# A nanobody against a bacterial translation initiation inhibitor, change by change

A phenylalanine on a target loop, with several nanobody side chains gathered around it, is the landmark of this binding site. The target is a protein from Gammaproteobacteria annotated as a translation initiation inhibitor.

Target sequence: MLRHYNEPTLGIPSFPGSHLVMDDHYIYLSGLTAADLPDGAALLGDIRAETHQIMEYLSRLLAHAECTLDDSVRVDVHLTDLALQADFDAVYARWFSAPFYPTRTCTVSPQLAGGASVEVTLMARRPQQR

Starting nanobody: QVQLVESGGGLVQAGGSLRLSCAASGFTVSTYTMAWYRQAPGKQRELVAAINKYGDLSYADFVKGRFTISRGNAKNTVYLQMNSLSVEDTAVYYCATTIRGVDLPNEEYWGQGTQVTVSS

In silico complex, binder last:
């Protein structure tokens, strides 16, 4: 059964999308940047701070569906510069249980919404109900 | 309070076997990723084996099928069965886990370690 959810602390999305959609098996999250977050404008340009806040909110969204980041199956990462990847990974990796990471693609996007340095999109598997 | 206590280490001749145990308290071993690491003198700590909440297993290349990680949920304990031991396996072995709050990054927890010494 298909469900839609928008996180109240993030406000209504400024684009035609939902923060979270889920079916019986999977959870689909829209990409998040620090520009989408409360008080996130102060973080822009600080890749470690942007990453921390994005991962915090992704975890919060998954908790709505009774999931954690350890239930992640797919992550797409968009950086404005690959030189940022080592610093991004240093923070990102702490939100998972090594060596069990989701599948991932990391690419460069010349510009991200709101002047953000990184955007993260995530898909997770719902826990077995029975 | 999260605690991990390793046991089962000791002196063993090359070709021998040992079974390490990691007794956990303060959390349930079946709901988190559990791992064994080792550290030989003058070397960096390295992953040996891990098991996640789904039962997926991961082994370092040097294990070569000789070691098996498992858990006994009734005893809240994680095991490392080590067979065909060689001198290169001499190290302190640590049990570790990561536990996450909803809005926080993982907190790492480690045992005190158990010494494994393999003599030729």
């Amino acid at each position: 059964m298909l469900r839609h959810y928008n996180e109240p602390t993030l406000g209504i999305p400024s684009f035609p999308g939902s923060h979270l959609v889920m079916d019986d098996h999977y959870i689909y999250l829209s990409g998040l940047t620090a520009a989408d977050l409360p008080d996130g404008a102060a973080l822009l340009g600080d890749i470690r701070a942007e990453t921390h806040q994005i991962m915090e909110y992704l975890s919060r969204l998954l908790a709505h569906a009774e999931c954690t980041l350890d239930d992640s199956v797919r992550v797409d990462v968009h950086l404005t510069d690959l030189a940022l990847q080592a610093d991004f990974d240093a923070v990102y990796a702490r939100w998972f249980s090594a060596p069990f990471y989701p599948t991932r693609t990391c690419t460069v996007s010349p510009q991200l919404a709101g002047g953000a340095s990184v955007e993260v999109t995530l898909m997770a598997r719902r826990p077995q109900q029975r | 309070q999260v605690q991990l206590v390793e046991s089962g280490g000791g002196l063993v001749q090359a070709g021998g076997s040992l079974r390490l145990s990691c007794a956990a308290s303060g959390f349930t071993v079946s709901t988190y990723t559990m791992a064994w690491y080792r550290q030989a003198p003058g070397k960096q700590r390295e992953l040996v084996a891990a098991i996640n909440k789904y039962g997926d297993l991961s082994y370092a290349d040097f294990v070569k099928g000789r070691f098996t990680i498992s858990r006994g949920n009734a005893k809240n304990t994680v095991y490392l069965q080590m067979n065909s031991l060689s001198v290169e396996d001499t190290a302190v072995y640590y049990c570790a886990t990561t536990i996450r709050g909803v809005d926080l990054p993982n907190e790492e927890y480690w045992g005190q370690g158990t010494q494994v010494t393999v003599s030729s």

That phenylalanine is target F100. Binder T33 in CDR1 and A50, N52, D56 and S58 in CDR2 rest against it, while CDR3 reaches across to the target's helices. Numbering is sequential along each chain and follows no antibody scheme.

Every structure and outcome here comes from computation, and none from a binding measurement. Each step is compared with the parent, meaning the best design so far.

## 1. T33N/D56A/V102S

T33N/D56A/V102S is predicted to destabilize the complex severely. In the parent, binder T33 lies against target S97 and F100, binder D56 also meets F100, and the backbone of binder V102 hydrogen-bonds to target S59. The variant cannot be placed reliably on the target. Disturbed packing around F100 is a plausible cause, but no single change can be blamed. The parent stays.

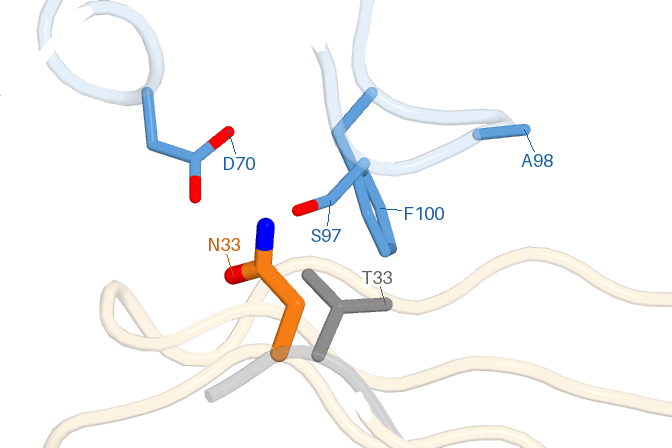
T33N is shown with the old side chain in gray, the new one in orange, and target D70, S97, A98 and F100 in blue. Each close-up shows one of several predicted models, with close polar atoms joined by dashes; the text counts only contacts that most of the models share.

## 2. R100P

R100P gives a better predicted binder and becomes the parent. The CDR3 arginine forms a salt bridge with target D70, leans on target W95 and hydrogen-bonds to its backbone. Proline gives all this up and settles against target T68. Nearby, binder N106 gains contact with W95, and binder T98 trades its hydrogen bond to target S97 for packing. A compact residue may let the loop sit more comfortably, outweighing the lost polar contacts.

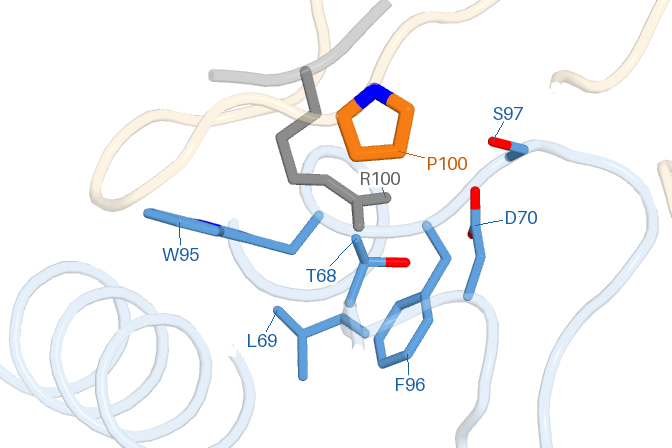
R100P is shown with target T68, D70, W95 and their neighbours.

## 3. A50S

A50S is predicted to weaken binding and is dropped. The CDR2 alanine touches both target P99 and F100, whereas serine keeps only F100. Binder framework residue L47 also loses P99, although binder S58 picks it up. A hydroxyl is costly to strip of water, so a plain methyl probably suits these two nonpolar rings better.

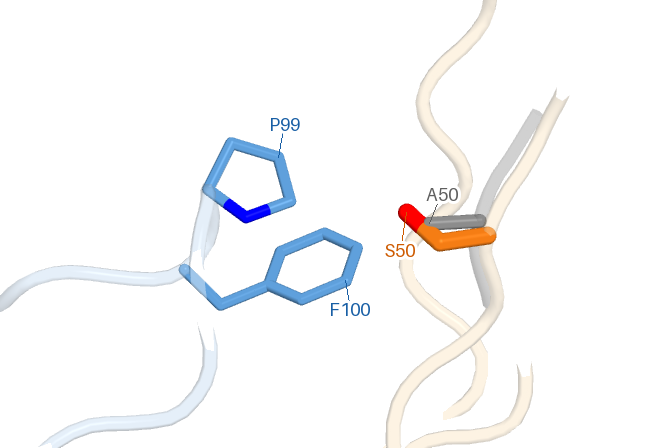
A50S appears beside target P99 and F100.

## 4. Y54N

Y54N leaves predicted binding about the same, so the parent stays. The CDR2 tyrosine hydrogen-bonds to target D71, while the shorter asparagine finds no lasting partner. That bond seems dispensable, perhaps because binder K53 already holds D71 in a salt bridge.

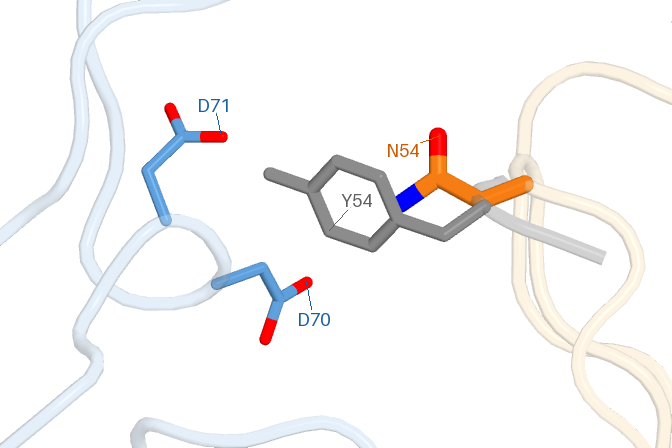
Y54N is drawn with target D70 and D71.

## 5. S58R

With S58R, predicted stability is essentially unchanged, and serine is kept. Serine contacts target F100, and the longer arginine extends from CDR2 to target P99 as well. Touching more of this loop brings no evident benefit.

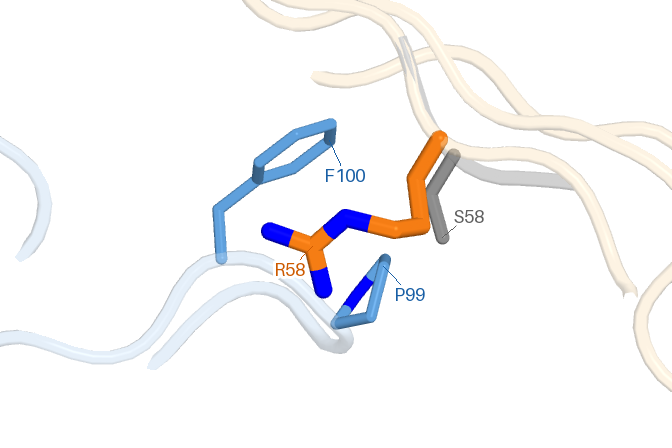
S58R is shown next to target P99 and F100.

## 6. L57H

L57H makes neither a better nor a poorer predicted binder and is set aside. Both leucine and histidine only graze target F100, which may be why this CDR2 position accepts a more polar side chain.

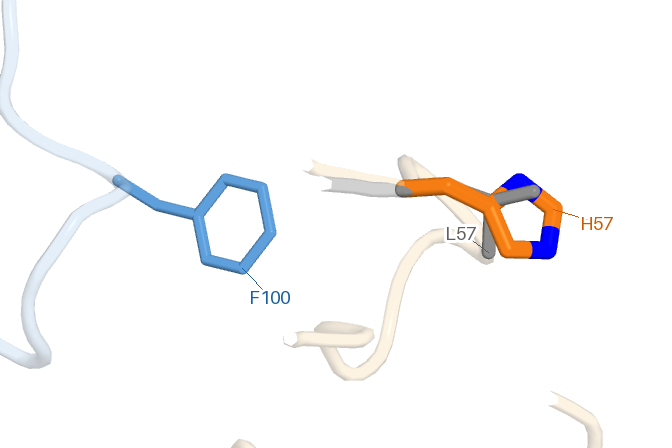
L57H appears with target F100.

## 7. I51F

I51F has little effect on predicted binding, and the parent stands. Although its CDR2 neighbours A50 and N52 press against target F100, position 51 hardly reaches it as either residue. The added aromatic ring apparently has nothing on the target to engage.

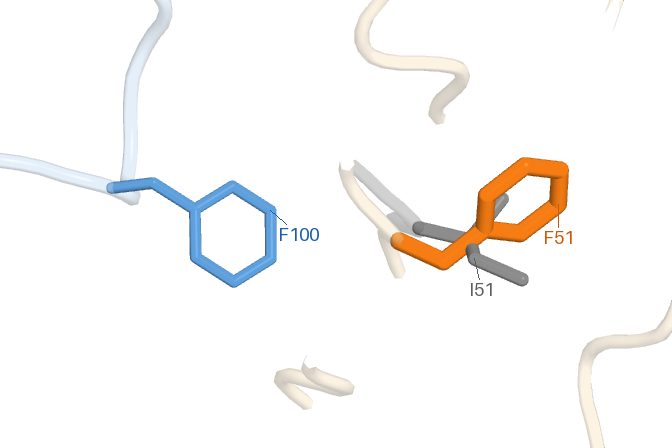
I51F is drawn with target F100.

## 8. G101R

G101R is predicted to strengthen binding and is carried forward. The CDR3 glycine only brushes target S59, and arginine makes similarly faint contact with S59 and W95. These contacts do not explain the gain. Replacing glycine may restrict the loop's flexibility, but that is conjecture.

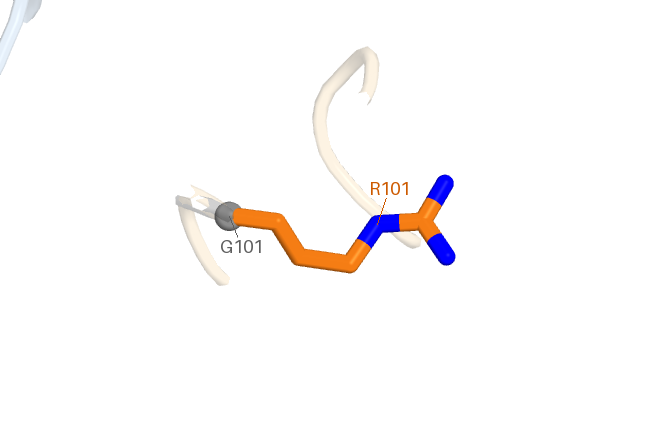
G101R is shown alone, with no target residue close enough to be drawn.

## 9. P100T

P100T leaves the complex about as stable in the prediction, so proline remains. Threonine keeps the contact with target T68 and adds one with D70. The backbone hydrogen bond to target S59 passes from binder V102 to D103, which also comes to rest on target E56. Since threonine serves equally well, the gain in step 2 probably owes more to replacing arginine than to proline's rigid ring.

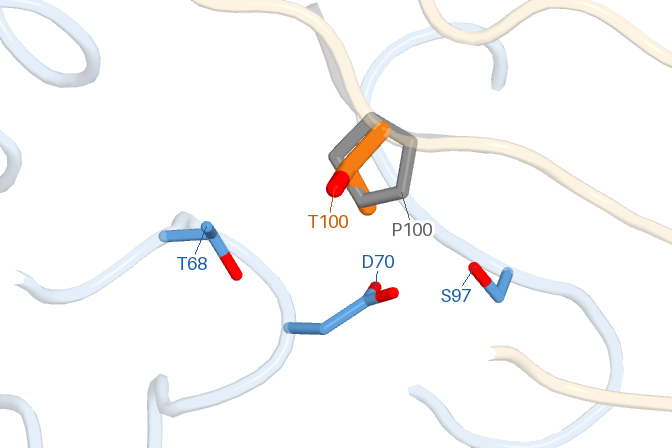
P100T appears among target T68, D70 and S97.

## 10. L57Y/P100N/P105Y

L57Y/P100N/P105Y is a poorer predicted binder and is discarded. Binder Y57, like leucine, scarcely meets target F100. In CDR3, N100 keeps target T68 and adds a hydrogen bond to D70. Binder Y105 retains proline's contacts with target H52, R94 and W95 and hydrogen-bonds to R94, while binder N106 gains a bond to the W95 backbone.

More hydrogen bonds need not help, since each replaces bonds to water. Removing two prolines may loosen CDR3, or tyrosine may be too bulky at 105, but this step cannot separate the changes.

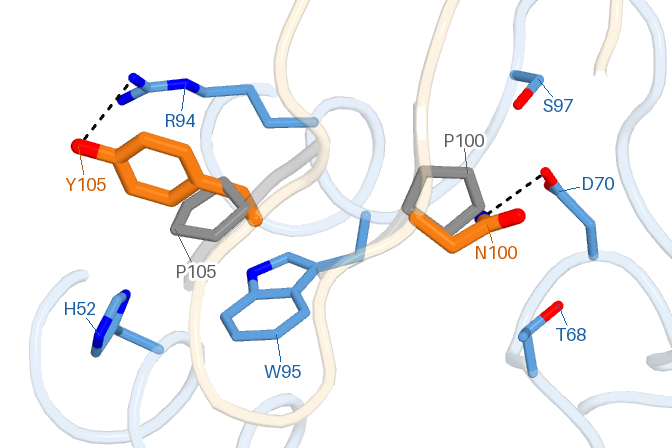
P105Y and P100N are shown with target H52, T68, D70, R94, W95 and S97.

## 11. D56E

Predicted binding holds steady with D56E, which is not adopted. Both acidic side chains lie against target F100 from CDR2, so this position appears to have room for an extra methylene without profiting from it.

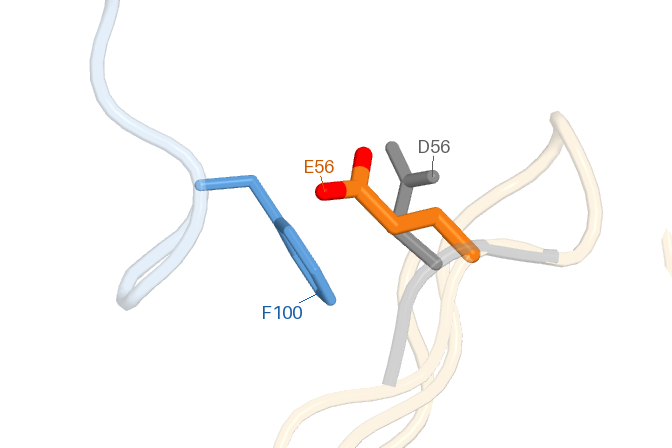
Binder D56E is drawn beside target F100.

## 12. N52V

N52V is predicted to weaken binding greatly, and asparagine stays. In the parent, this CDR2 residue sits against target F100. With valine, no dependable arrangement of the complex emerges, so there are no new contacts to read. Valine branches close to the backbone and lacks an amide, and either difference might upset the local fit. An aromatic partner does not guarantee that a more hydrophobic residue will help.

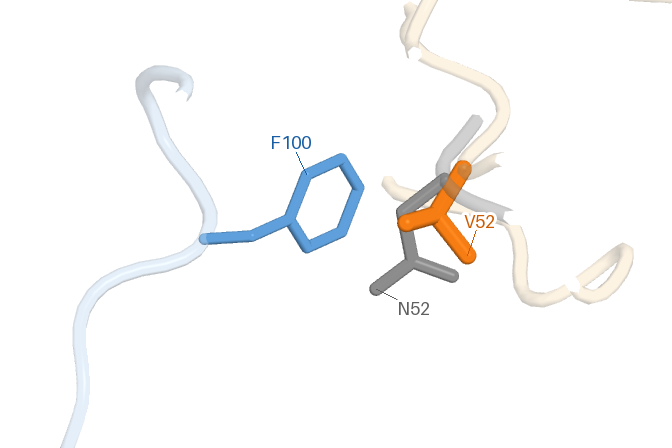
Binder N52V is shown with target F100.

## 13. S58Q/D103G/L104Y

S58Q/D103G/L104Y is predicted to stabilize the complex, and all three changes enter the parent. Binder Q58 reaches target P99 as well as F100. In CDR3, D103 has mixed surroundings, forming a salt bridge with target R60 but lying near the negative charge of target E56. Glycine removes both interactions, and its backbone takes over the hydrogen bond to target S59 from binder V102. Binder Y104, like leucine, only skims target W95, and binder N106 gains a hydrogen bond to target S97.

Relief of charge repulsion is a reasonable explanation, though none of these changes is tested alone.

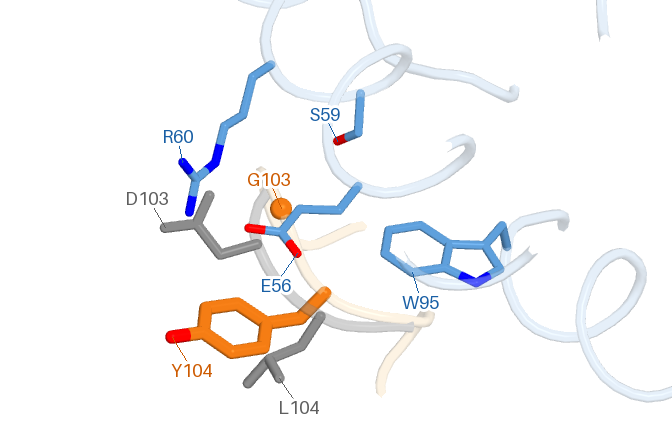
D103G and L104Y appear with target E56, S59, R60 and W95.

## 14. Y54R

Y54R is a comparable predicted binder, so tyrosine is retained. Arginine replaces the hydrogen bond to target D71 with a salt bridge and also bonds to the backbone of target D70. The charges match, but the cost of desolvating and ordering a long side chain may cancel the benefit.

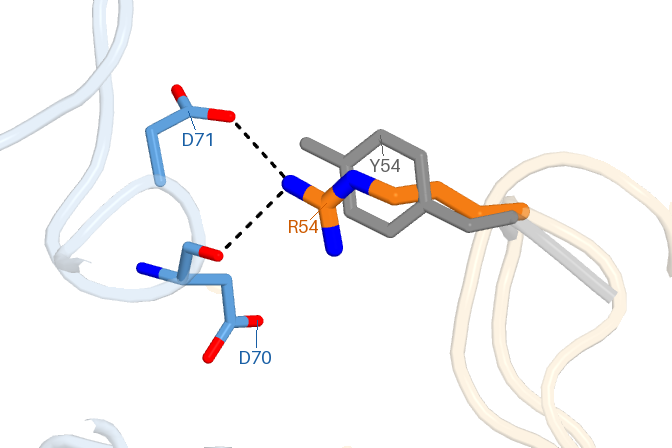
Y54R is shown beside target D70 and D71.

## 15. Q58V

Q58V makes no appreciable difference to predicted stability, and the parent is unchanged. Valine covers target P99 and F100 as glutamine does, suggesting that this contact needs neither the amide nor the longer reach.

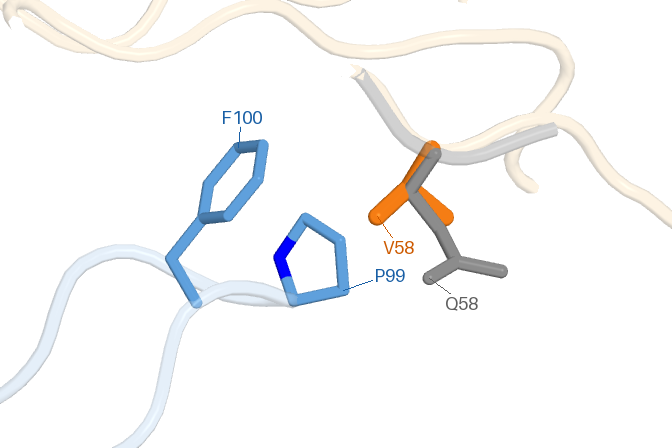
Q58V is drawn with target P99 and F100.

## 16. Y54L/Q58D/N106S

Y54L/Q58D/N106S roughly matches the parent in predicted binding and is not kept. Binder L54 loses the hydrogen bond to target D71, while binder D58 still meets target P99 and F100. Binder S106 gives up asparagine's packing against target W95 and its bonds to S97 and the F96 backbone. It keeps the backbone-to-backbone bond with target R94 and adds a bond to the W95 backbone. Those two bonds may suffice, although the three changes could also offset one another.

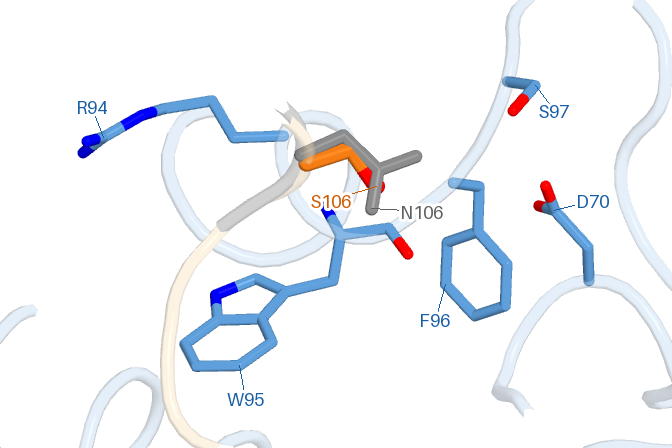
N106S appears with target D70, R94, W95, F96 and S97.

## The final design and what this target wants

The best design comes from step 13. It carries S58Q/R100P/G101R/D103G/L104Y and is a far better predicted binder than the start, with a confidently modelled interface.

Final nanobody: QVQLVESGGGLVQAGGSLRLSCAASGFTVSTYTMAWYRQAPGKQRELVAAINKYGDLQYADFVKGRFTISRGNAKNTVYLQMNSLSVEDTAVYYCATTIPRVGYPNEEYWGQGTQVTVSS

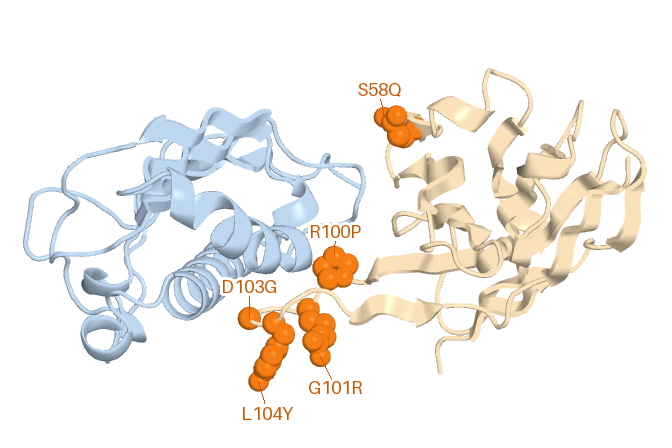
The final complex is shown with the target in pale blue, the binder in pale orange, and side chains that differ from the start as orange spheres.

The predictions favor a close fit around target P99 and F100, supplied by binder T33, L47, A50, N52, D56 and Q58. The clearest preferences are for small, nonpolar alanine at 50 and asparagine at 52. Position 56 accepts either acid, and 58 takes varied side chains. Binder K53 pairs with target D71, though it is never varied, while the changes tried alone at 51, 54 and 57 matter little.

In CDR3, the predictions favor compact proline or threonine at 100 against target T68, and arginine over glycine at 101. The best design also sets binder V102 against target R60 and A63, uncharged G103 at target S59, P105 on target H52, R94 and W95, and N106 along target R94 to S97. These four positions are changed only in combinations, so their individual needs are less certain.

The changes to avoid are valine at 52, serine at 50, and the combinations T33N/D56A/V102S and L57Y/P100N/P105Y. On this surface, an extra hydrogen bond or salt bridge is not enough by itself to make a better predicted binder.